The target was a lectin-like protein from Protopterus annectens.

Target sequence: MKSLVLFLSFLAVAWCTPKGLRGELHQNSTNGPQIEKTMIYGTATIHYFSTPKTFTDAEMYCRRYGRNGHLVSIHGVKLNNLVLHLVKYTHGKSTHTTWIGGMRFLQAQNYIWTDGSKWNYSKWVPGEPNNVKQKELCSEMYTGDYKPGLWNDVDCAKTRPFVCFY

Starting nanobody, numbered sequentially along the chain: QVQLQESGGGLVQAGGSLRLSCAASGSISSADIMGWYRQAPGKEREFVAAILSSRATSYADSVKGRFTISRDNAKNTVYLQMNSLKPEDTAVYYCAVLLTLSSGKVYWGQGTQVTVSS

Computed backbone of the complex, before any changes:
């Protein structure tokens, strides 16, 4: 049984659903307009959701799409630029960040992609990641006007818009 | 409340193998992250390995190629297969579970002793 909210992908407003359909337009009075955007990349879909979730909630949400949905793993400059282009907001000059699928476990030395793919590309802001070993650290992309396309590490418990890949 | 039950520790000769298990019980259906840490006498606790519910893994450099982490999501159980053990692997091994990243709370087991004799 599919308990689904329809969604649309529009320049101004969007909404998300658990199905991999095109974006839907929904208005949410508590968080402003919700936006979903999709793009085809080879045989996969890149799917942006503006509704903030913690890293794990976002990852779990992505896994409901397709057979192998995850937060996006990025293995080269081409996909990095496409994700940025898909998401980038032009609402004023405010900073905007978006979950991508990299994380580092408490006190671990290395980052991993949640989809299990090889960690072989990164686009960190210079000086990041800062290797704070006392917390789980998760990767976000700057997707507004500030340092667009570069990555930052942040507390995984924060909530962010996110990009699924399925 | 989450309870963690470690097992599989013991005494083993250098070059030998052990398999640790840790079962998480209580009000949980699936943990976001499960992992293993260890503490040798007089040293700080250090990371050994961790695994997400997706089965993505990470290892400390000192154990890569020798240790393998795996999990059984239906049983909420994490395993650590330890091969080619060295005396330097002697420590109390602790299971660690993070149920959800939003909580930020790490649950720790009581620890199981691993002793590798030369």
């Amino acid at each position: 049984m599919k308990s689904l909210v329809l969604f649309l992908s529009f320049l101004a407003v969007a909404w998300c659903t658990p199905k991999g359909l095109r974006g839907e337009l929904h208005q949410n009075s508590t968080n402003g307009p919700q936006i979903e955007k999709t793009m085809i990349y080879g045989t996969a879909t890149i799917h942006y959701f503006s509704t903030p979730k913690t890293f794990t909630d976002a990852e779990m949400y992505c896994r409901r799409y397709g057979r192998n949905g995850h937060l996006v793993s990025i293995h080269g400059v081409k996909l990095n630029n496409l994700v940025l282009h898909l998401v980038k907001y032009t609402h004023g000059k405010s900073t905007h960040t978006t979950w991508i699928g990299g994380m580092r476990f408490l006190q671990a030395q290395n980052y991993i992609w949640t989809d299990g793919s090889k960690w072989n590309y990164s686009k960190w802001v210079p000086g990041e990641p800062n290797n704070v070993k006392q917390k789980e650290l998760c990767s976000e992309m700057y997707t507004g006007d500030y340092k667009p396309g570069l990555w930052n590490d942040v507390d995984c418990a924060k909530t962010r818009p996110f990009v699924c890949f399925y | 409340q989450v309870q963690l039950q470690e097992s599989g520790g013991g005494l083993v000769q250098a070059g030998g193998s052990l398999r640790l298990s840790c079962a998480a019980s209580g009000s949980i259906s699936s943990a976001d992250i499960m992992g293993w840490y260890r503490q040798a006498p007089g040293k700080e606790r250090e990371f050994v390995a961790a695994i997400l519910s997706s089965r993505a893994t990470s290892y400390a450099d000192s154990v890569k190629g020798r240790f393998t982490i795996s999990r059984d999501n239906a049983k909420n159980t994490v395993y650590l297969q330890m091969n080619s053990l060295k005396p330097e692997d002697t420590a109390v091994y602790y299971c660690a579970v993070l149920l959800t990243l939003s909580s930020g709370k790490v649950y720790w087991g009581q620890g199981t002793q691993v002793t590798v004799s030369s």

All structures and binding effects described here were predicted by computation, and none were measured.

The first variant combined S54T in CDR2 with L101I in CDR3 and was predicted to bind more tightly than the starting nanobody. S54 had only brushed the target, whereas the threonine packed against target H70 and hydrogen-bonded to the backbone of T114. At 101, isoleucine kept leucine's contacts with target F55 and C156, traded E136 for M103, and made a backbone hydrogen bond to T56. Either branched side chain may have improved the fit. This variant became the template for further swaps.

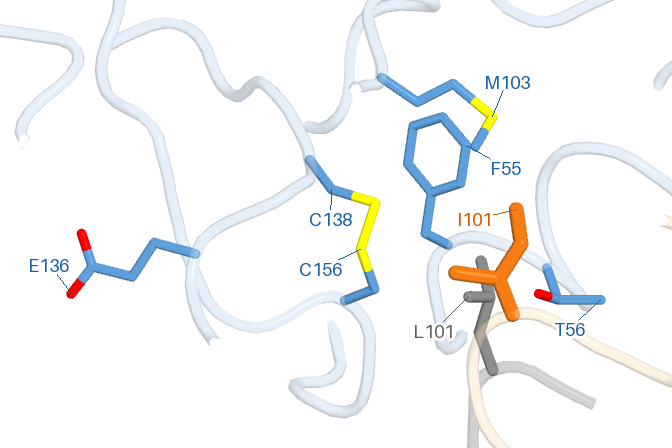
L101I beside target F55, T56, M103, E136 and C156, with the old side chain in gray, the new one in orange and target residues in blue. Only one of the repeated predictions is pictured each time, with dashes for its possible hydrogen bonds; a bond that most other predictions lack is treated as absent in the text.

S102K, in CDR3, weakened predicted binding. The serine's backbone had hydrogen-bonded to target T56, but lysine merely grazed T56 and D57. Binder T100 and I101 also lost their packing on target T56 and F55, respectively, suggesting that the long side chain unsettled the loop against this helix.

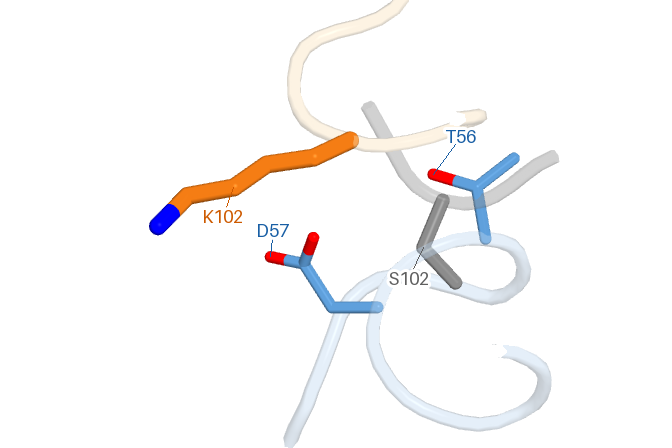
S102K near target T56 and D57, with the old binder laid onto the new pose.

With S58N in CDR2 and T100S in CDR3, the nanobody was predicted to bind far more weakly. In the template, S58 had rested against target F105 and T100 against target T56. The variant could not be placed reliably on the target, so there were no new contacts to explain the loss.

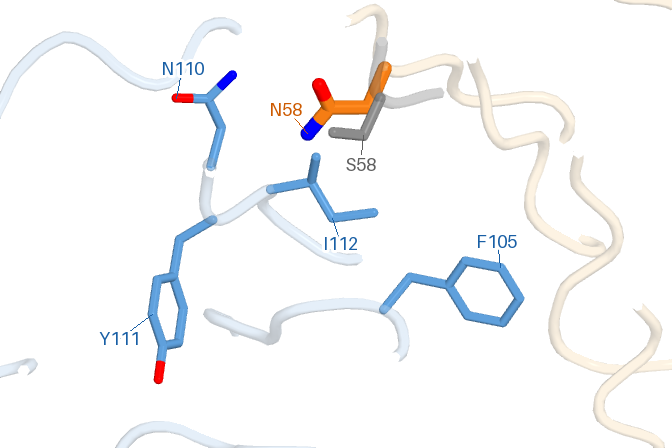
S58N with target F105, N110, Y111 and I112.

The CDR2 swap I51Y caused a large drop in predicted binding. I51 had made only marginal contact with target F105, and no dependable complex emerged with tyrosine. This position usually faces a nanobody's core, so a bulky ring may have distorted the support for CDR2.

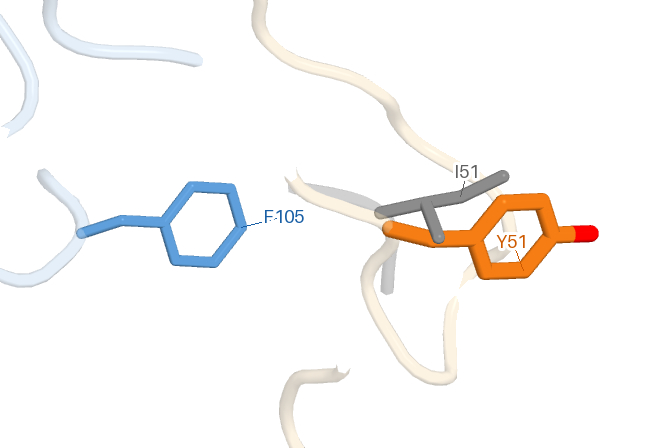
I51Y beside target F105.

Pairing S58G in CDR2 with T100L in CDR3 gave a variant predicted to bind far more tightly, and it became the template. Glycine gave up serine's packing on target F105. Leucine kept threonine's contact with target T56 and added a backbone hydrogen bond to it, while binder D32 picked up target M60. More room near F105 or a better seat for CDR3 could account for the gain, but neither swap was tried alone.

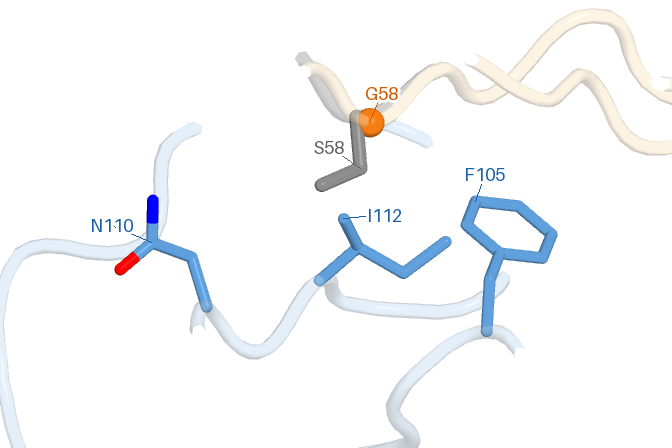
S58G with target F105, N110 and I112.

Predicted binding fell steeply with D32N in CDR1. The aspartate had packed against target M60 and formed a salt bridge with R63. Asparagine, similar in size but uncharged, held no lasting contact. The nanobody shifted, and its T54 came away from target H70. The charge probably helped to position this template.

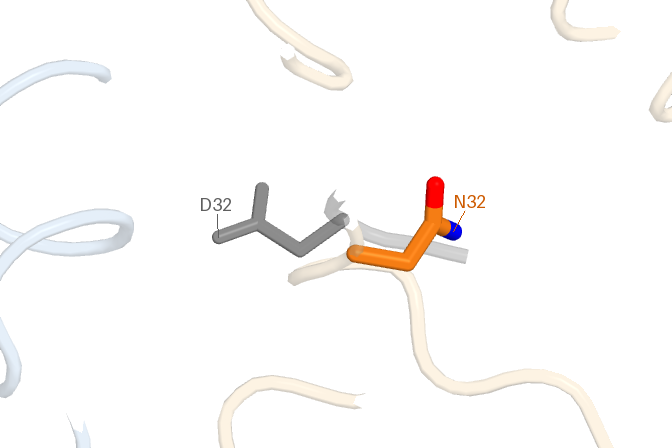
D32N with the old binder laid onto the new pose and no target residue close enough to draw.

A variant carrying I51W and G58A, both in CDR2, was expected to bind much more weakly. Both original residues had sat at the fringe of target F105, and the variant found no convincing binding position. Added bulk at either site may have been responsible, though the contacts could not show this.

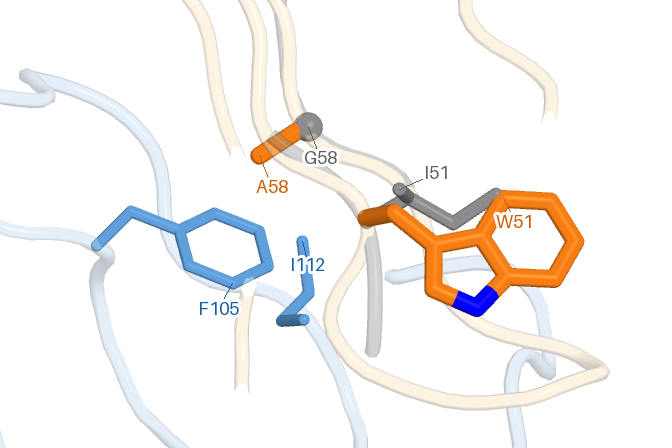
G58A and I51W near target F105 and I112, with the variant laid onto the template's pose.

S53L, also in CDR2, made modelled binding far weaker. Serine's hydrogen bond to target R63 gave way to leucine packing against M60, and binder D32 lost its own contact with that methionine. Although binder A56 gained packing on target T114, the extra nonpolar contact seemed a poor substitute for a small polar partner beside the arginine.

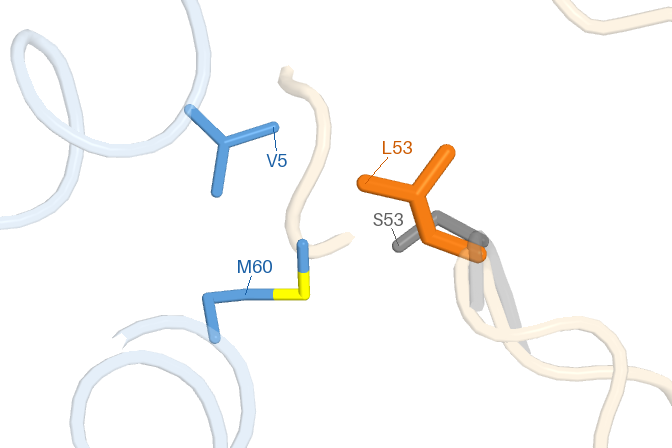
S53L with target V5 and M60, with the old binder laid onto the new pose.

Together, L52S in CDR2 and L100H in CDR3 sharply reduced predicted affinity. L52 had covered target M103, F105 and T114, while serine scarcely reached I112. Histidine lost both the packing and the backbone hydrogen bond that L100 had made with target T56, and the salt bridge from binder D32 to target R63 disappeared. Replacing two leucines with polar residues likely removed useful hydrophobic surface.

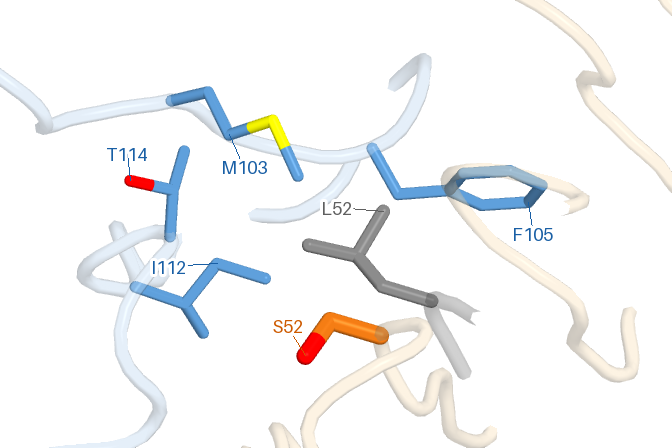
L52S among target M103, F105, I112 and T114.

The variant with I33F in CDR1 and L52R in CDR2 was predicted to bind far more weakly. Both original side chains had leaned on target F105, and their replacements yielded no trustworthy complex. A larger ring could have crowded this hydrophobic patch, and an arginine would be costly to bury there.

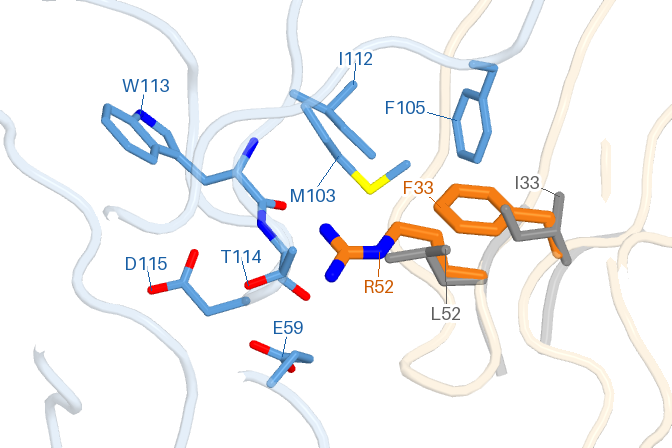
L52R and I33F near target E59, M103, F105 and T114, with the variant laid onto the template's pose.

Putting valine at the same two sites, I33V and L52V, also left predicted binding much weaker. No reliable arrangement on the target was found. These swaps preserved hydrophobic character while shortening each side chain, which suggested that reach and shape mattered around target M103 and F105.

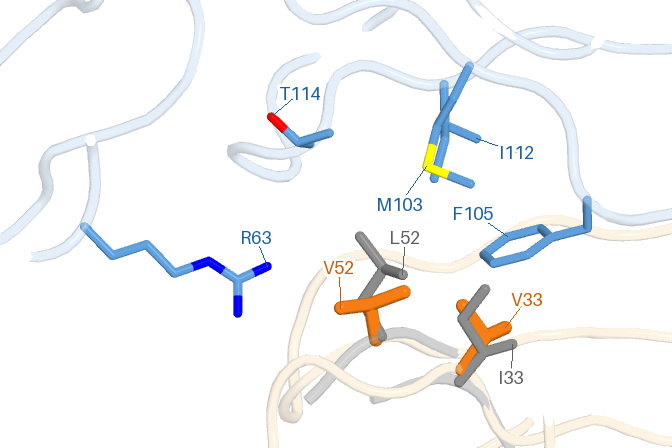
L52V and I33V near target R63, M103, F105 and T114, with the variant laid onto the template's pose.

L52I alone produced a large loss in predicted affinity. Leucine's fit against target M103, F105 and T114 was replaced by an uncertain placement of the whole nanobody. Isoleucine has the same atoms but branches closer to the backbone, so this CDR2 site appeared to depend on leucine's particular shape.

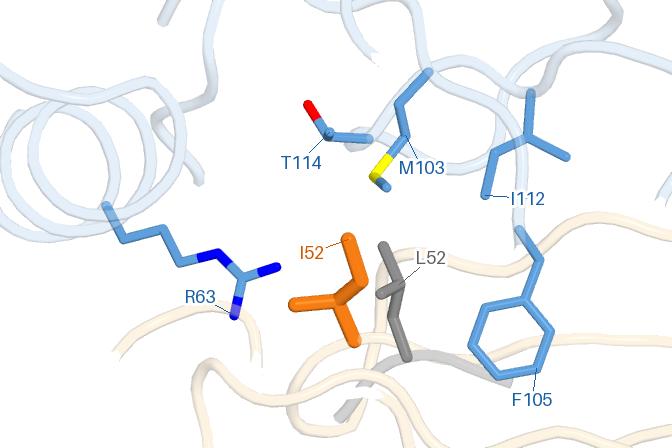
L52I with target R63, M103, F105, I112 and T114.

When A56Y in CDR2 was combined with S102N in CDR3, the nanobody was predicted to bind much more weakly. A56 had lain lightly along the target loop from I112 to G116, and S102 had hydrogen-bonded to target T56. Both replacements were larger, but without a credible model of the complex the cause remained open.

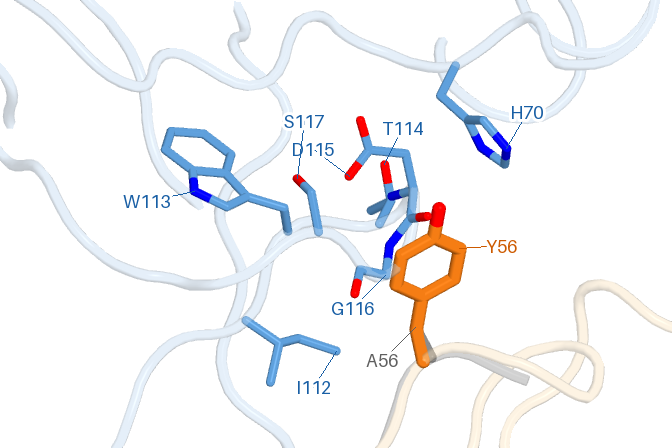
A56Y beside target H70 and I112 through S117, with the variant laid onto the template's pose.

Two aromatic swaps, G58Y in CDR2 and L100F in CDR3, greatly weakened predicted binding. Tyrosine packed against target I112, which glycine had hardly reached, and phenylalanine spread beyond target T56 to E59, M60, M103 and T114. However, the nanobody shifted, and its D32, F47 and L52 lost packing on target M60, Q107 and T114, respectively. The rings apparently made their contacts at the expense of the existing fit.

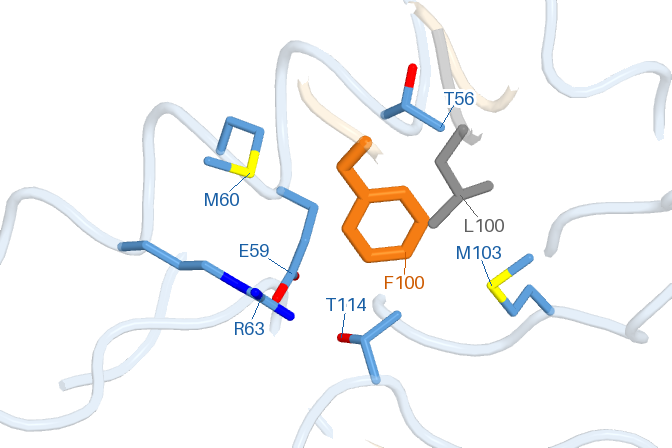
L100F with target T56, E59, M60, R63, M103 and T114.

Far weaker binding was also predicted for the CDR2 pair A50W and Y59T. Tryptophan kept alanine's contact with target F105 and added I112, while threonine lost tyrosine's faint contact with target N110. The nanobody moved, and its F47 and L52 both came off F105. The large indole may have displaced these neighbours from the ring they shared.

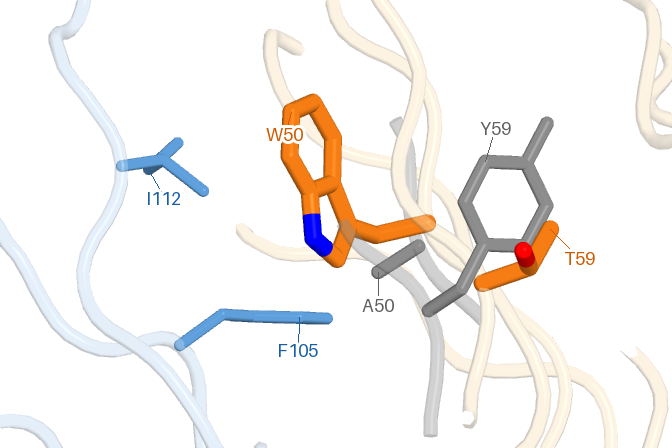
A50W and Y59T with target F105 and I112.

The CDR3 variant S102L was predicted to bind more weakly. Leucine reached target M103, L137 and C156, but serine's hydrogen bond to target T56 was gone, as was the packing of binder L100 there. Holding the loop against T56 seemed to be worth more than the added hydrophobic contact.

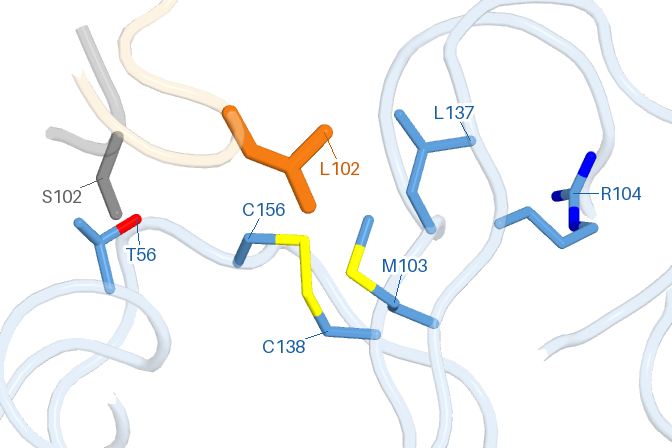
S102L near target T56, M103, L137 and C156, with the old binder laid onto the new pose.

A56V in CDR2 tightened predicted binding and was carried into the template. Where alanine had only skimmed the target loop, valine packed against G116. Binder S102 also gained hydrogen bonds to the backbone of target F55 and T56. These gains apparently outweighed the loss of contact between binder L52 and target T114, and of binder D32's links to target M60 and R63. The salt bridge was thus dispensable in this setting.

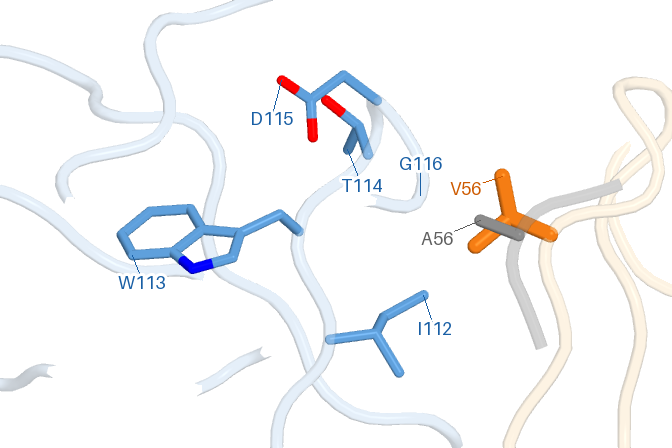
A56V beside target I112, W113, T114, D115 and G116.

With serine at two CDR2 sites, I51S and V56S, the nanobody was predicted to bind far more weakly. Position 51 remained at the edge of target F105. S56 exchanged valine's packing for hydrogen bonds to the backbone of target T114 and G116, while binder S102 lost hydrogen bonds to target F55 and T56. The cause could have been lost packing at 56, poorer internal support at 51, or both.

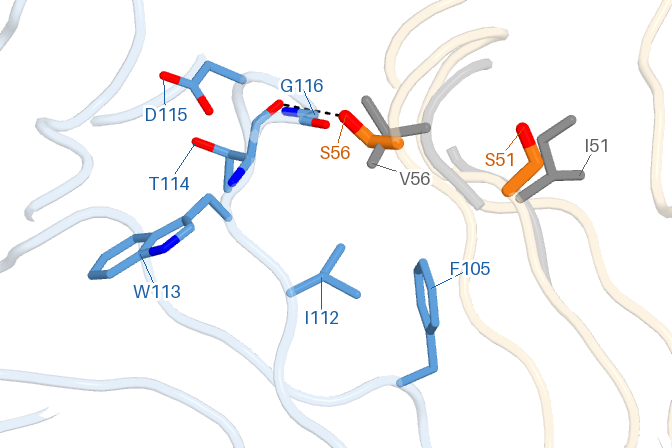
V56S and I51S with target F105 and I112 through G116.

The best design carried S54T, A56V, S58G, T100L and L101I. It was predicted to bind far more tightly than the starting nanobody, and its interface was modelled with confidence.

Final sequence: QVQLQESGGGLVQAGGSLRLSCAASGSISSADIMGWYRQAPGKEREFVAAILSTRVTGYADSVKGRFTISRDNAKNTVYLQMNSLKPEDTAVYYCAVLLLISSGKVYWGQGTQVTVSS

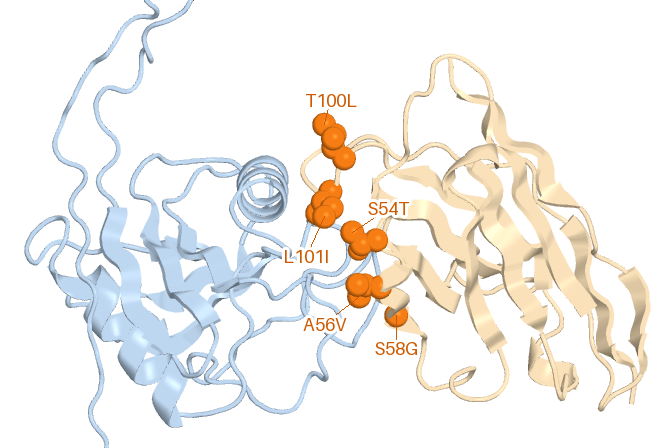
The final complex, with the target in pale blue, the binder in pale orange and side chains that differ from the start as orange spheres.

For this target, the predictions favored a closely fitted hydrophobic surface around its F105, supplied by binder I33, F47, A50 and L52. Leucine at 52 was the clearest requirement, since even isoleucine could not replace it. The framework extended this surface, with Y37 hydrogen-bonding to the backbone of target L106 and D61 to target N110, although no framework residue was varied.

They also favored holding CDR3 against the target helix at F55 and T56. In the best design, aliphatic L100 and I101 provided packing, with I101 also reaching target M103 and C156, while small, polar S102 provided hydrogen bonds. In CDR2, the preferred residues were serine at 53, threonine at 54, a compact valine at 56 and glycine at 58. The gains at 54, 58, 100 and 101 came in pairs, so their individual shares remained unknown.

The predictions argued against replacing binder I51 or neutralizing D32, even though neither was a firm contact in the final complex. They also disfavored long side chains at 102, and every variant that introduced an aromatic ring fared much worse. New contacts were of little use when they disturbed the fit around target F105 or T56.